The starting design was an antibody Fv directed against a sulfur carrier protein from Tatumella.

Target: MQIKVNDNVISVESSCPVNRLLHTLSVAVQGTALAVNERIIPASEWAGYRLQENDDVVIFQVIAGG

Starting design: VH: QVQLVQSGAEVKKPGASVKVSCKASGYGIDEHQVNWVRQAPGQGLEWMGWIDAKLGLMNYAQKVQGRVTMTADTSTSTAYMDLRSLRSDDTAVYYCARTLGPKDAKLMDVWGQGTTVTVSS VL: DIVMTQTPLSLSVTPGQPASISCKSSQSLVDDYGNNDLYWYLQKPGQPPQLLIYKASTRFSGVPDRFSGSGSGTDFTLKISRVEAEDVGIYYCMQDVAAHDTFGQGTKVEIK

Binder residues carry the prefix H: (heavy chain) or L: (light chain), and target residues carry none. Numbering is sequential along each chain and follows no antibody scheme. Every structure and binding outcome came from prediction, not measurement.

CDR-H2 lay against the target's strands, with H:Leu55 on Val5 and Asn8 and H:Leu57 on Ile59 and Gln61. H:Gln33 and H:Trp50 hydrogen-bonded to the backbone of Leu25 and Ser26, respectively, where a helix ran into a loop. CDR-H3 and CDR-L1 faced that helix around Arg20 and His23.

## Variant 1

H:L55T/H:D104E/L:D31S altered a leucine resting against Val5, Asn8 and Leu25 and both aspartates salt-bridged to Arg20. Following these substitutions, the binder was predicted to bind more weakly than the starting design, which remained the working design. No reliable pose emerged, so contacts could not explain the decline.

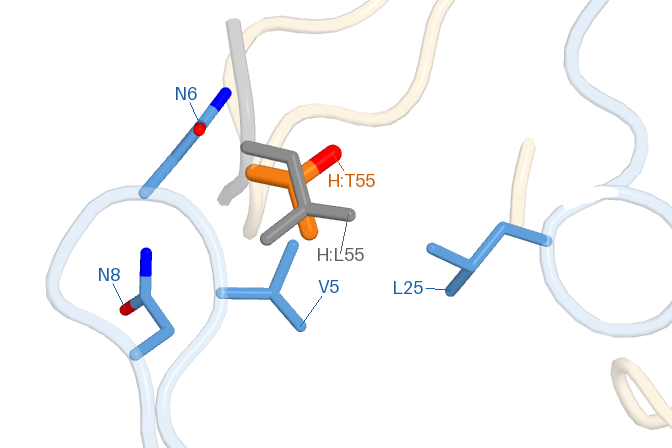
H:L55T beside Val5, Asn6, Asn8 and Leu25, with the old side chain gray, the new one orange and target residues blue. Dashes in these pictures mark polar contacts in a single prediction; the text follows the consensus of the predictions, so the two can differ.

## Variant 2

H:K54Q replaced a lysine that lay against Asn8 and hydrogen-bonded to it through its own backbone. When it was introduced, predicted binding held steady, and the substitution was not kept. Glutamine made both contacts, suggesting that neither needed a positive charge.

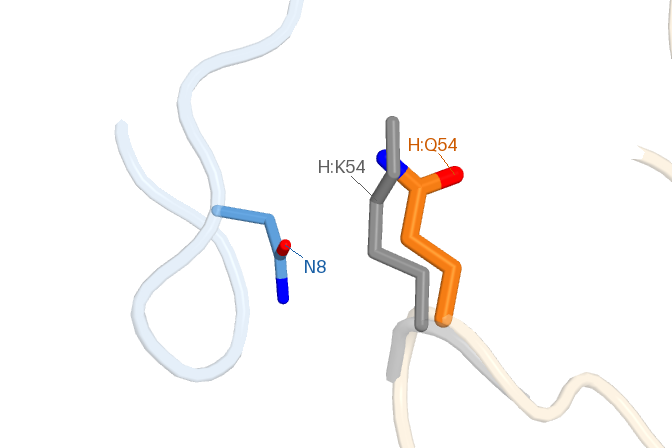
H:K54Q beside Asn8.

## Variant 3

H:M58L/L:D37Q/L:A99G changed residues that, respectively, made a backbone hydrogen bond to Gln61, hydrogen-bonded to His23 and touched Ala28. Introducing them left modelled binding intact, and the working design stayed unchanged. In a shifted pose, the Gln61 bond survived while the other two contacts faded. New hydrogen bonds from L:Asp31 to His23 and from L:Tyr33 to the Arg20 backbone may have compensated.

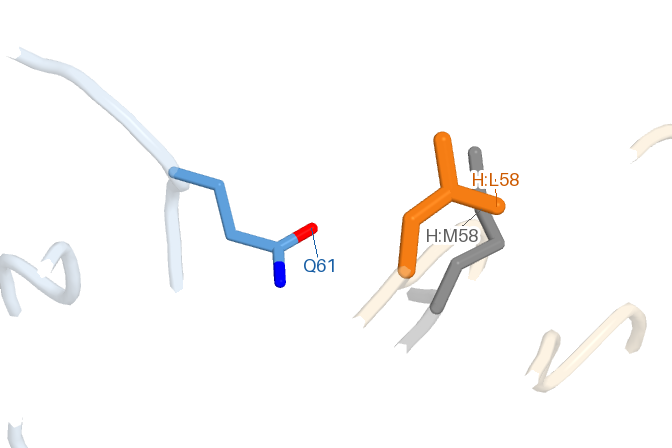
H:M58L beside Gln61.

## Variant 4

H:L57H/H:P102D/H:D104N replaced the leucine on Ile59 and Gln61, a proline without lasting contact, and an aspartate paired with Arg20. Following these changes, the binder was expected to bind more weakly and was set aside. Its placement was uncertain, leaving lost nonpolar packing or charge pairing as conjectures.

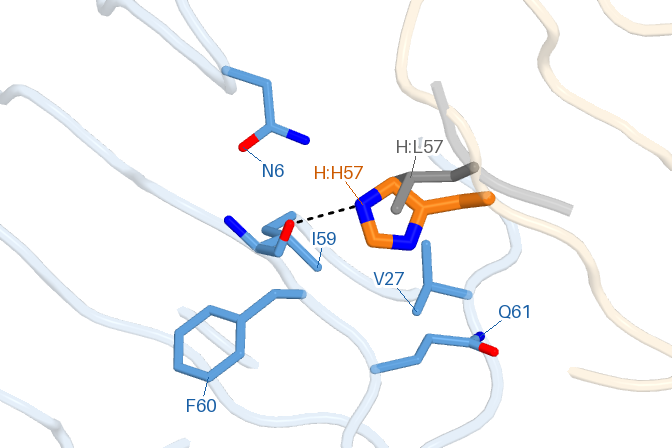
H:L57H near Val27, Ile59 and Gln61.

## Variant 5

H:K54Y/L:D96Q/L:A99V changed the lysine on Asn8, an aspartate grazing His23 and Ser26, and the alanine on Ala28. When these entered the working design, computed binding stayed about level, and none was retained. H:Tyr54 added a hydrogen bond to the Val9 backbone, and H:Lys106 one to Ser26. The pose shifted, however, and losses including the H:Gln33 bond to Leu25 possibly offset these gains.

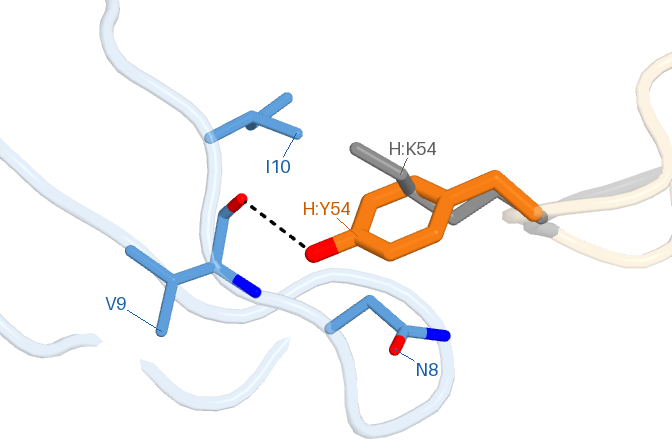
H:K54Y beside Asn8, Val9 and Ile10.

## Variant 6

L:Y33F removed the hydroxyl from a tyrosine that hydrogen-bonded to Glu13 and leaned on Arg20. Introducing it raised predicted binding, and this variant became the working design. Phenylalanine lay along Asn19, Arg20 and His23, while L:Asp31 gained a hydrogen bond to His23 and L:Ala99 reached Ser26. Released from Glu13, the ring probably fitted the helix surface better.

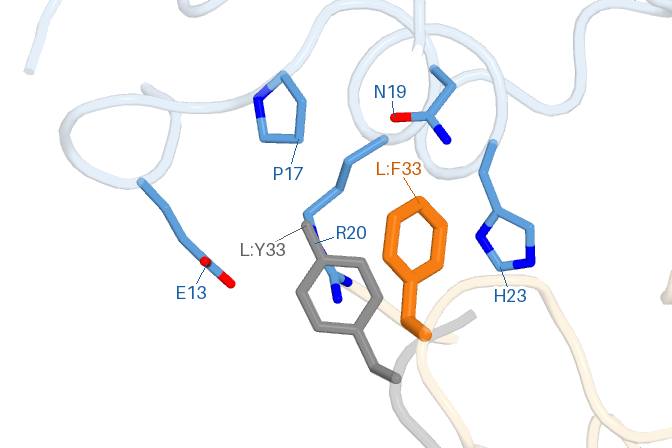
L:Y33F among Glu13, Asn19, Arg20 and His23.

## Variant 7

H:M58L/L:D96N/L:A98E changed the methionine whose backbone bonded to Gln61, the aspartate grazing His23 and Ser26, and an alanine lacking stable contact. Following these substitutions, the binder was predicted to bind more strongly, and all three were carried forward. H:Leu58 kept its bond, L:Asn96 brushed Ser26 and L:Glu98 found no steady partner, so the contacts did not explain the gain.

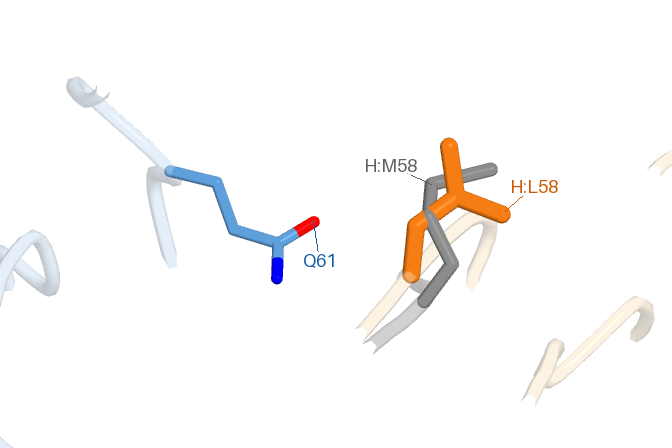
H:M58L next to Gln61.

## Variant 8

H:K54A/H:L57F/L:A99P replaced the lysine on Asn8, the leucine on Ile59 and Gln61, and the alanine on Ser26 and Ala28. When they were introduced, modelled binding declined sharply, and the variant was dropped. H:Phe57 additionally reached Val27, but packing against Asn8 was lost, as were the H:Trp50 hydrogen bond and Val27 contact. The bulkier ring or the shortened side chain at H:54 may have unsettled CDR-H2.

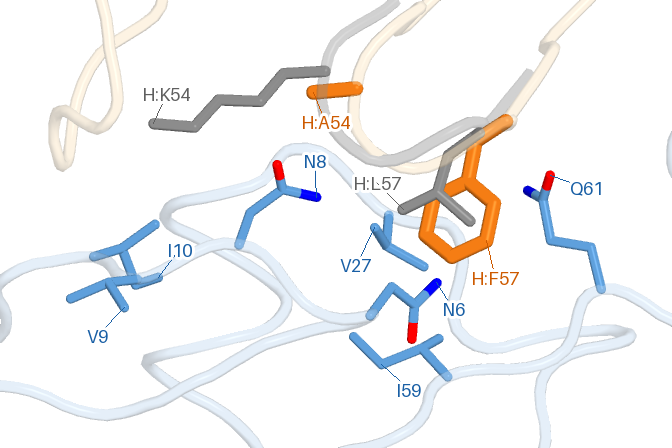
H:L57F/H:K54A near Asn8, Val27, Ile59 and Gln61.

## Variant 9

H:P102I/L:F33Y/L:D37F changed a proline skimming Thr24, the phenylalanine on the helix, and the aspartate hydrogen-bonded to His23. Introducing them greatly lowered predicted binding, and none was kept. L:Tyr33 returned to Glu13, and L:Phe37 rested against His23. The loss of both aspartate hydrogen bonds to His23 perhaps outweighed a restored L:Asp31 salt bridge to Arg20 and new H:Lys106 contacts.

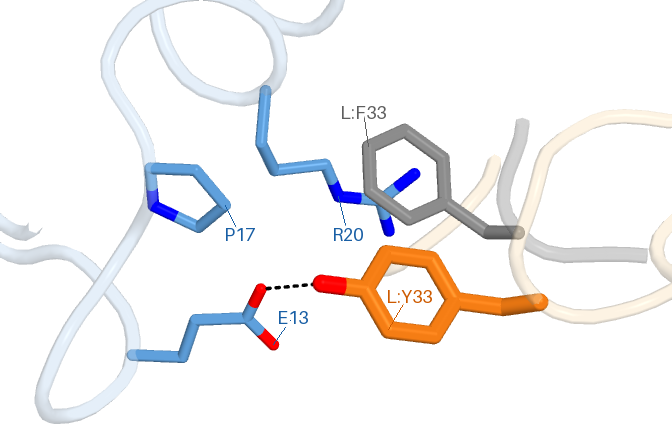
L:F33Y near Glu13, Pro17 and Arg20, with the old binder superposed on the new pose.

## Variant 10

L:F33L replaced the ring spanning Asn19, Arg20 and His23. Following this substitution, the binder was computed to bind more weakly, so phenylalanine stayed. Leucine reached only Arg20, and L:Asp31 lost its bond to His23, although L:Asp32 gained one to Asn19. Hydrophobicity alone seemed insufficient without the ring's broad, flat face.

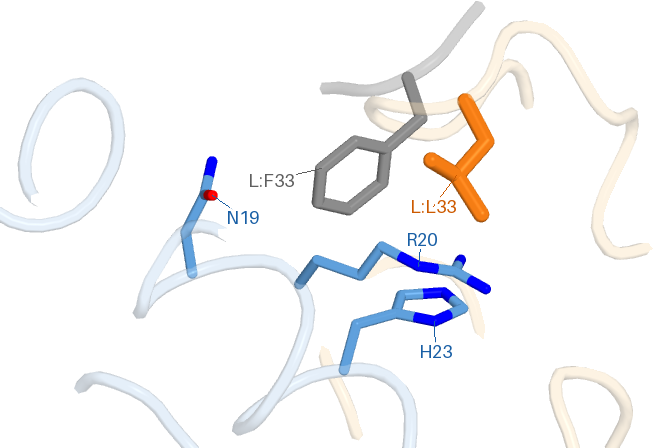
L:F33L beside Asn19, Arg20 and His23.

## Variant 11

H:L55F/H:L57D/L:F33M replaced both strand-facing leucines and the helix-facing phenylalanine. When these entered the working design, predicted binding fell steeply, and the variant was discarded. It could not be placed reliably. Crowding near Val5 and burial of a charge beside Ile59 were plausible but unseparated causes.

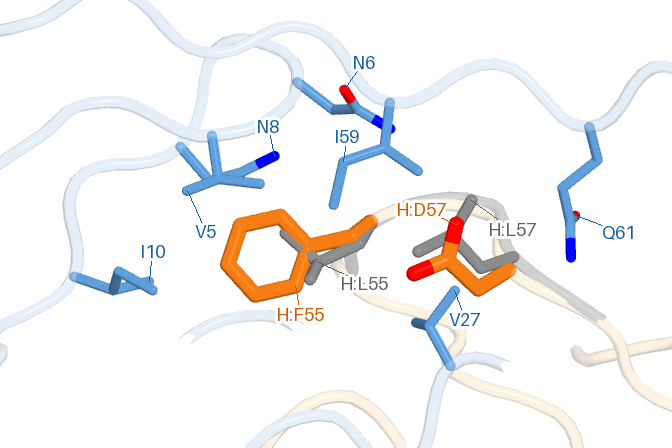
H:L55F/H:L57D superposed on the earlier pose, near Val5, Asn8, Ile59 and Gln61.

## Variant 12

H:K54R/H:L58Y/L:F33Y changed the two residues whose backbones bonded to Asn8 and Gln61, together with the ring on the helix. Introducing them lowered expected binding, and the working design stood. Both heavy-chain positions kept their contacts, whereas L:Tyr33 touched only Arg20 and L:Asp31 released His23. This pointed tentatively to the restored hydroxyl, consistent with variant 6.

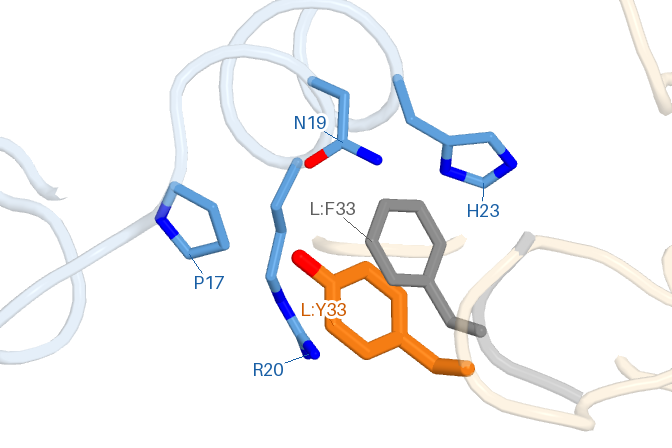
L:F33Y among Pro17, Asn19, Arg20 and His23.

## Variant 13

H:K103R/L:F33R/L:N96Y replaced a lysine grazing Thr24, the same helix-facing ring, and an asparagine grazing Ser26. Following these changes, the binder was predicted to bind more weakly and was not retained. L:Arg33 formed a salt bridge with Glu13, and L:Tyr96 engaged His23 and Ser26. The new arginine also sat close to Arg20, where repulsion may have outweighed the added contacts.

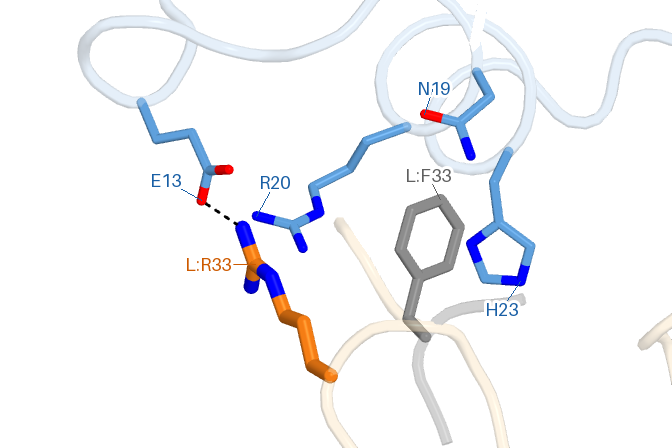
L:F33R among Glu13, Asn19, Arg20 and His23.

## Variant 14

L:D37F alone replaced the aspartate hydrogen-bonded to His23. When it was introduced, computed binding declined, so aspartate was kept. The ring only brushed His23, and L:Phe33 packing on Asn19 and two interactions with Ser26 disappeared, although H:Lys106 gained a bond to the His23 backbone. As glutamine had been tolerated in variant 3, the position appeared to suit a polar side chain.

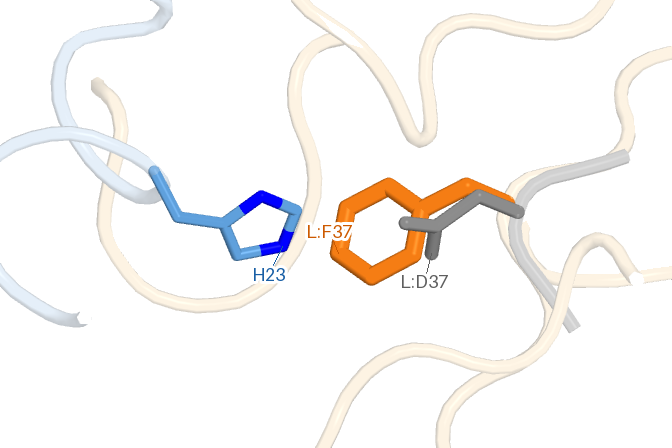
L:D37F beside His23, with the old binder superposed on the new pose.

## Variant 15

H:W50T/H:D104Q replaced a tryptophan that covered Ser26 and Val27 and bonded to the Ser26 backbone, plus an aspartate by then only skimming Arg20 and His23. Introducing the pair raised predicted binding, and both were carried forward.

H:Thr50 still touched Ser26, and H:Gln104 hydrogen-bonded to Glu13 and Arg20. H:Gln33 gained a bond to Ser26 and H:Leu57 spread onto Leu25 and Val27, while some light-chain contacts with His23 and Ala28 lapsed. The smaller threonine may have let its neighbors approach, and an amide can both donate and accept hydrogen bonds, but neither substitution was tested alone.

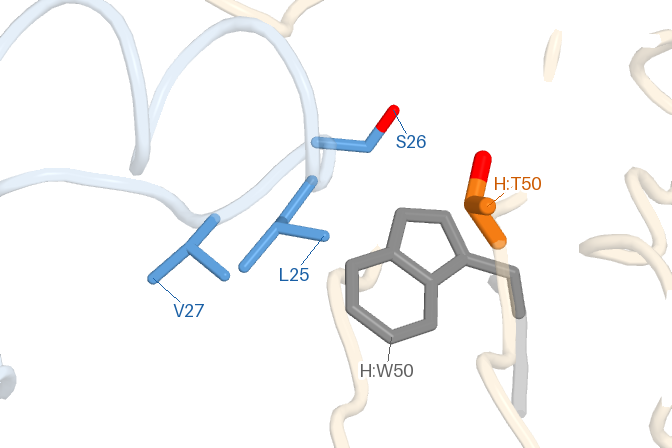
H:W50T beside Leu25, Ser26 and Val27.

## Variant 16

H:Q33K replaced a glutamine that rested on Leu25 and hydrogen-bonded to that residue's backbone and to Ser26. Following this substitution, the binder was predicted to bind far more weakly, and glutamine stayed. Lysine made only glancing contacts, H:Thr50 left Ser26, and H:Leu57 lost Leu25 and Val27. The longer, charged side chain probably fitted poorly at the helix end.

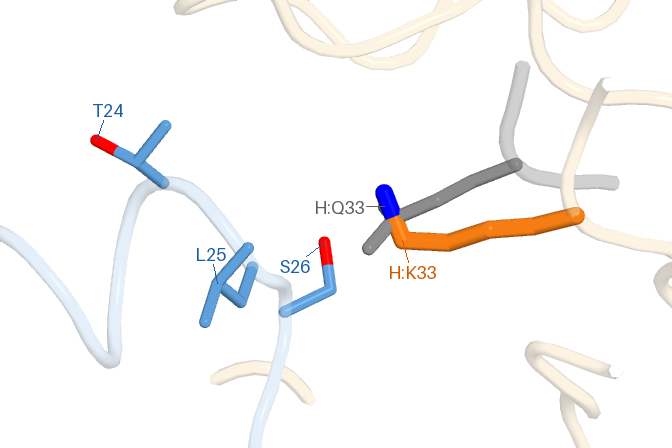
H:Q33K beside Thr24, Leu25 and Ser26.

## Variant 17

H:Q33E/L:D32H/L:A99M changed that same glutamine, an aspartate hydrogen-bonded to Asn19, and the alanine on Ser26. Introducing them sharply lowered modelled binding, and none was adopted. L:His32 and L:Met99 made broader contacts, but H:Glu33 kept only its Ser26 bond, H:Thr50 and H:Asn59 lost packing on Ser26, and H:Gln104 released Glu13. Glutamate's inability to donate a hydrogen bond to the Leu25 backbone may have contributed.

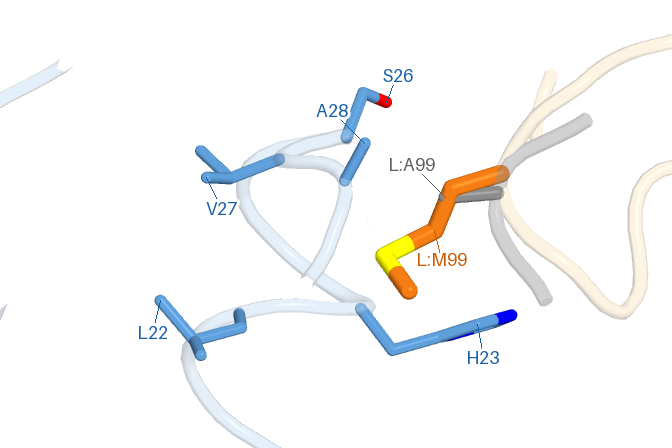
L:A99M near His23, Ser26 and Val27.

## Final design and interface preferences

Variant 15 was the best overall, with a confidently modelled interface and far stronger predicted binding than the starting design. It carried H:W50T/H:M58L/H:D104Q/L:Y33F/L:D96N/L:A98E.

Final design: VH: QVQLVQSGAEVKKPGASVKVSCKASGYGIDEHQVNWVRQAPGQGLEWMGTIDAKLGLLNYAQKVQGRVTMTADTSTSTAYMDLRSLRSDDTAVYYCARTLGPKQAKLMDVWGQGTTVTVSS VL: DIVMTQTPLSLSVTPGQPASISCKSSQSLVDDFGNNDLYWYLQKPGQPPQLLIYKASTRFSGVPDRFSGSGSGTDFTLKISRVEAEDVGIYYCMQNVEAHDTFGQGTKVEIK

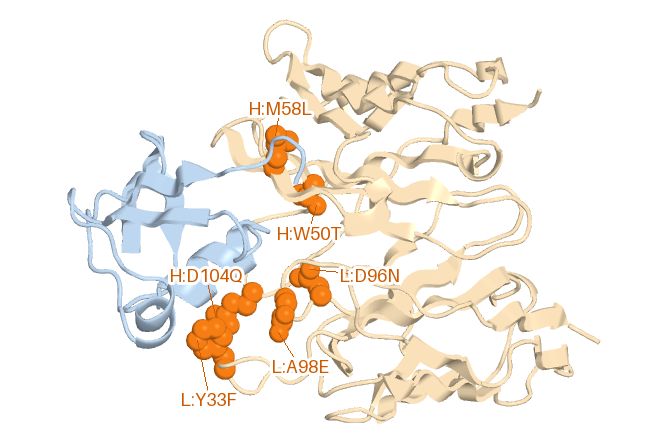
The whole final complex, with the target pale blue, the binder pale orange and side chains differing from the start as orange spheres.

The predictions favored three features supported by single substitutions: glutamine at H:33 to hydrogen-bond at Leu25 and Ser26, phenylalanine at L:33 to lie on the helix, and aspartate over phenylalanine at L:37. In the final pose, the L:33 ring rested on Pro17 and Arg20, while L:Asp32 bonded to Asn19 and L:Asn96 and L:Val97 to His23.

Along the strands, they favored leucines at H:55 and H:57, covering the nonpolar Val5, Leu25, Val27 and Ile59, although these were varied only in combinations. H:54 and H:58 bonded through their backbones and tolerated some side-chain changes, and H:Asn59 and H:Tyr60 added contacts with Ser26 and Ile63. A small residue at H:50 was favored jointly with an amide at H:104 bridging Glu13 and Arg20.

The predictions argued against charge at H:33, tyrosine, leucine or arginine at L:33, a bulky nonpolar ring at L:37 and, less certainly, polar or aromatic replacements for the two strand-facing leucines.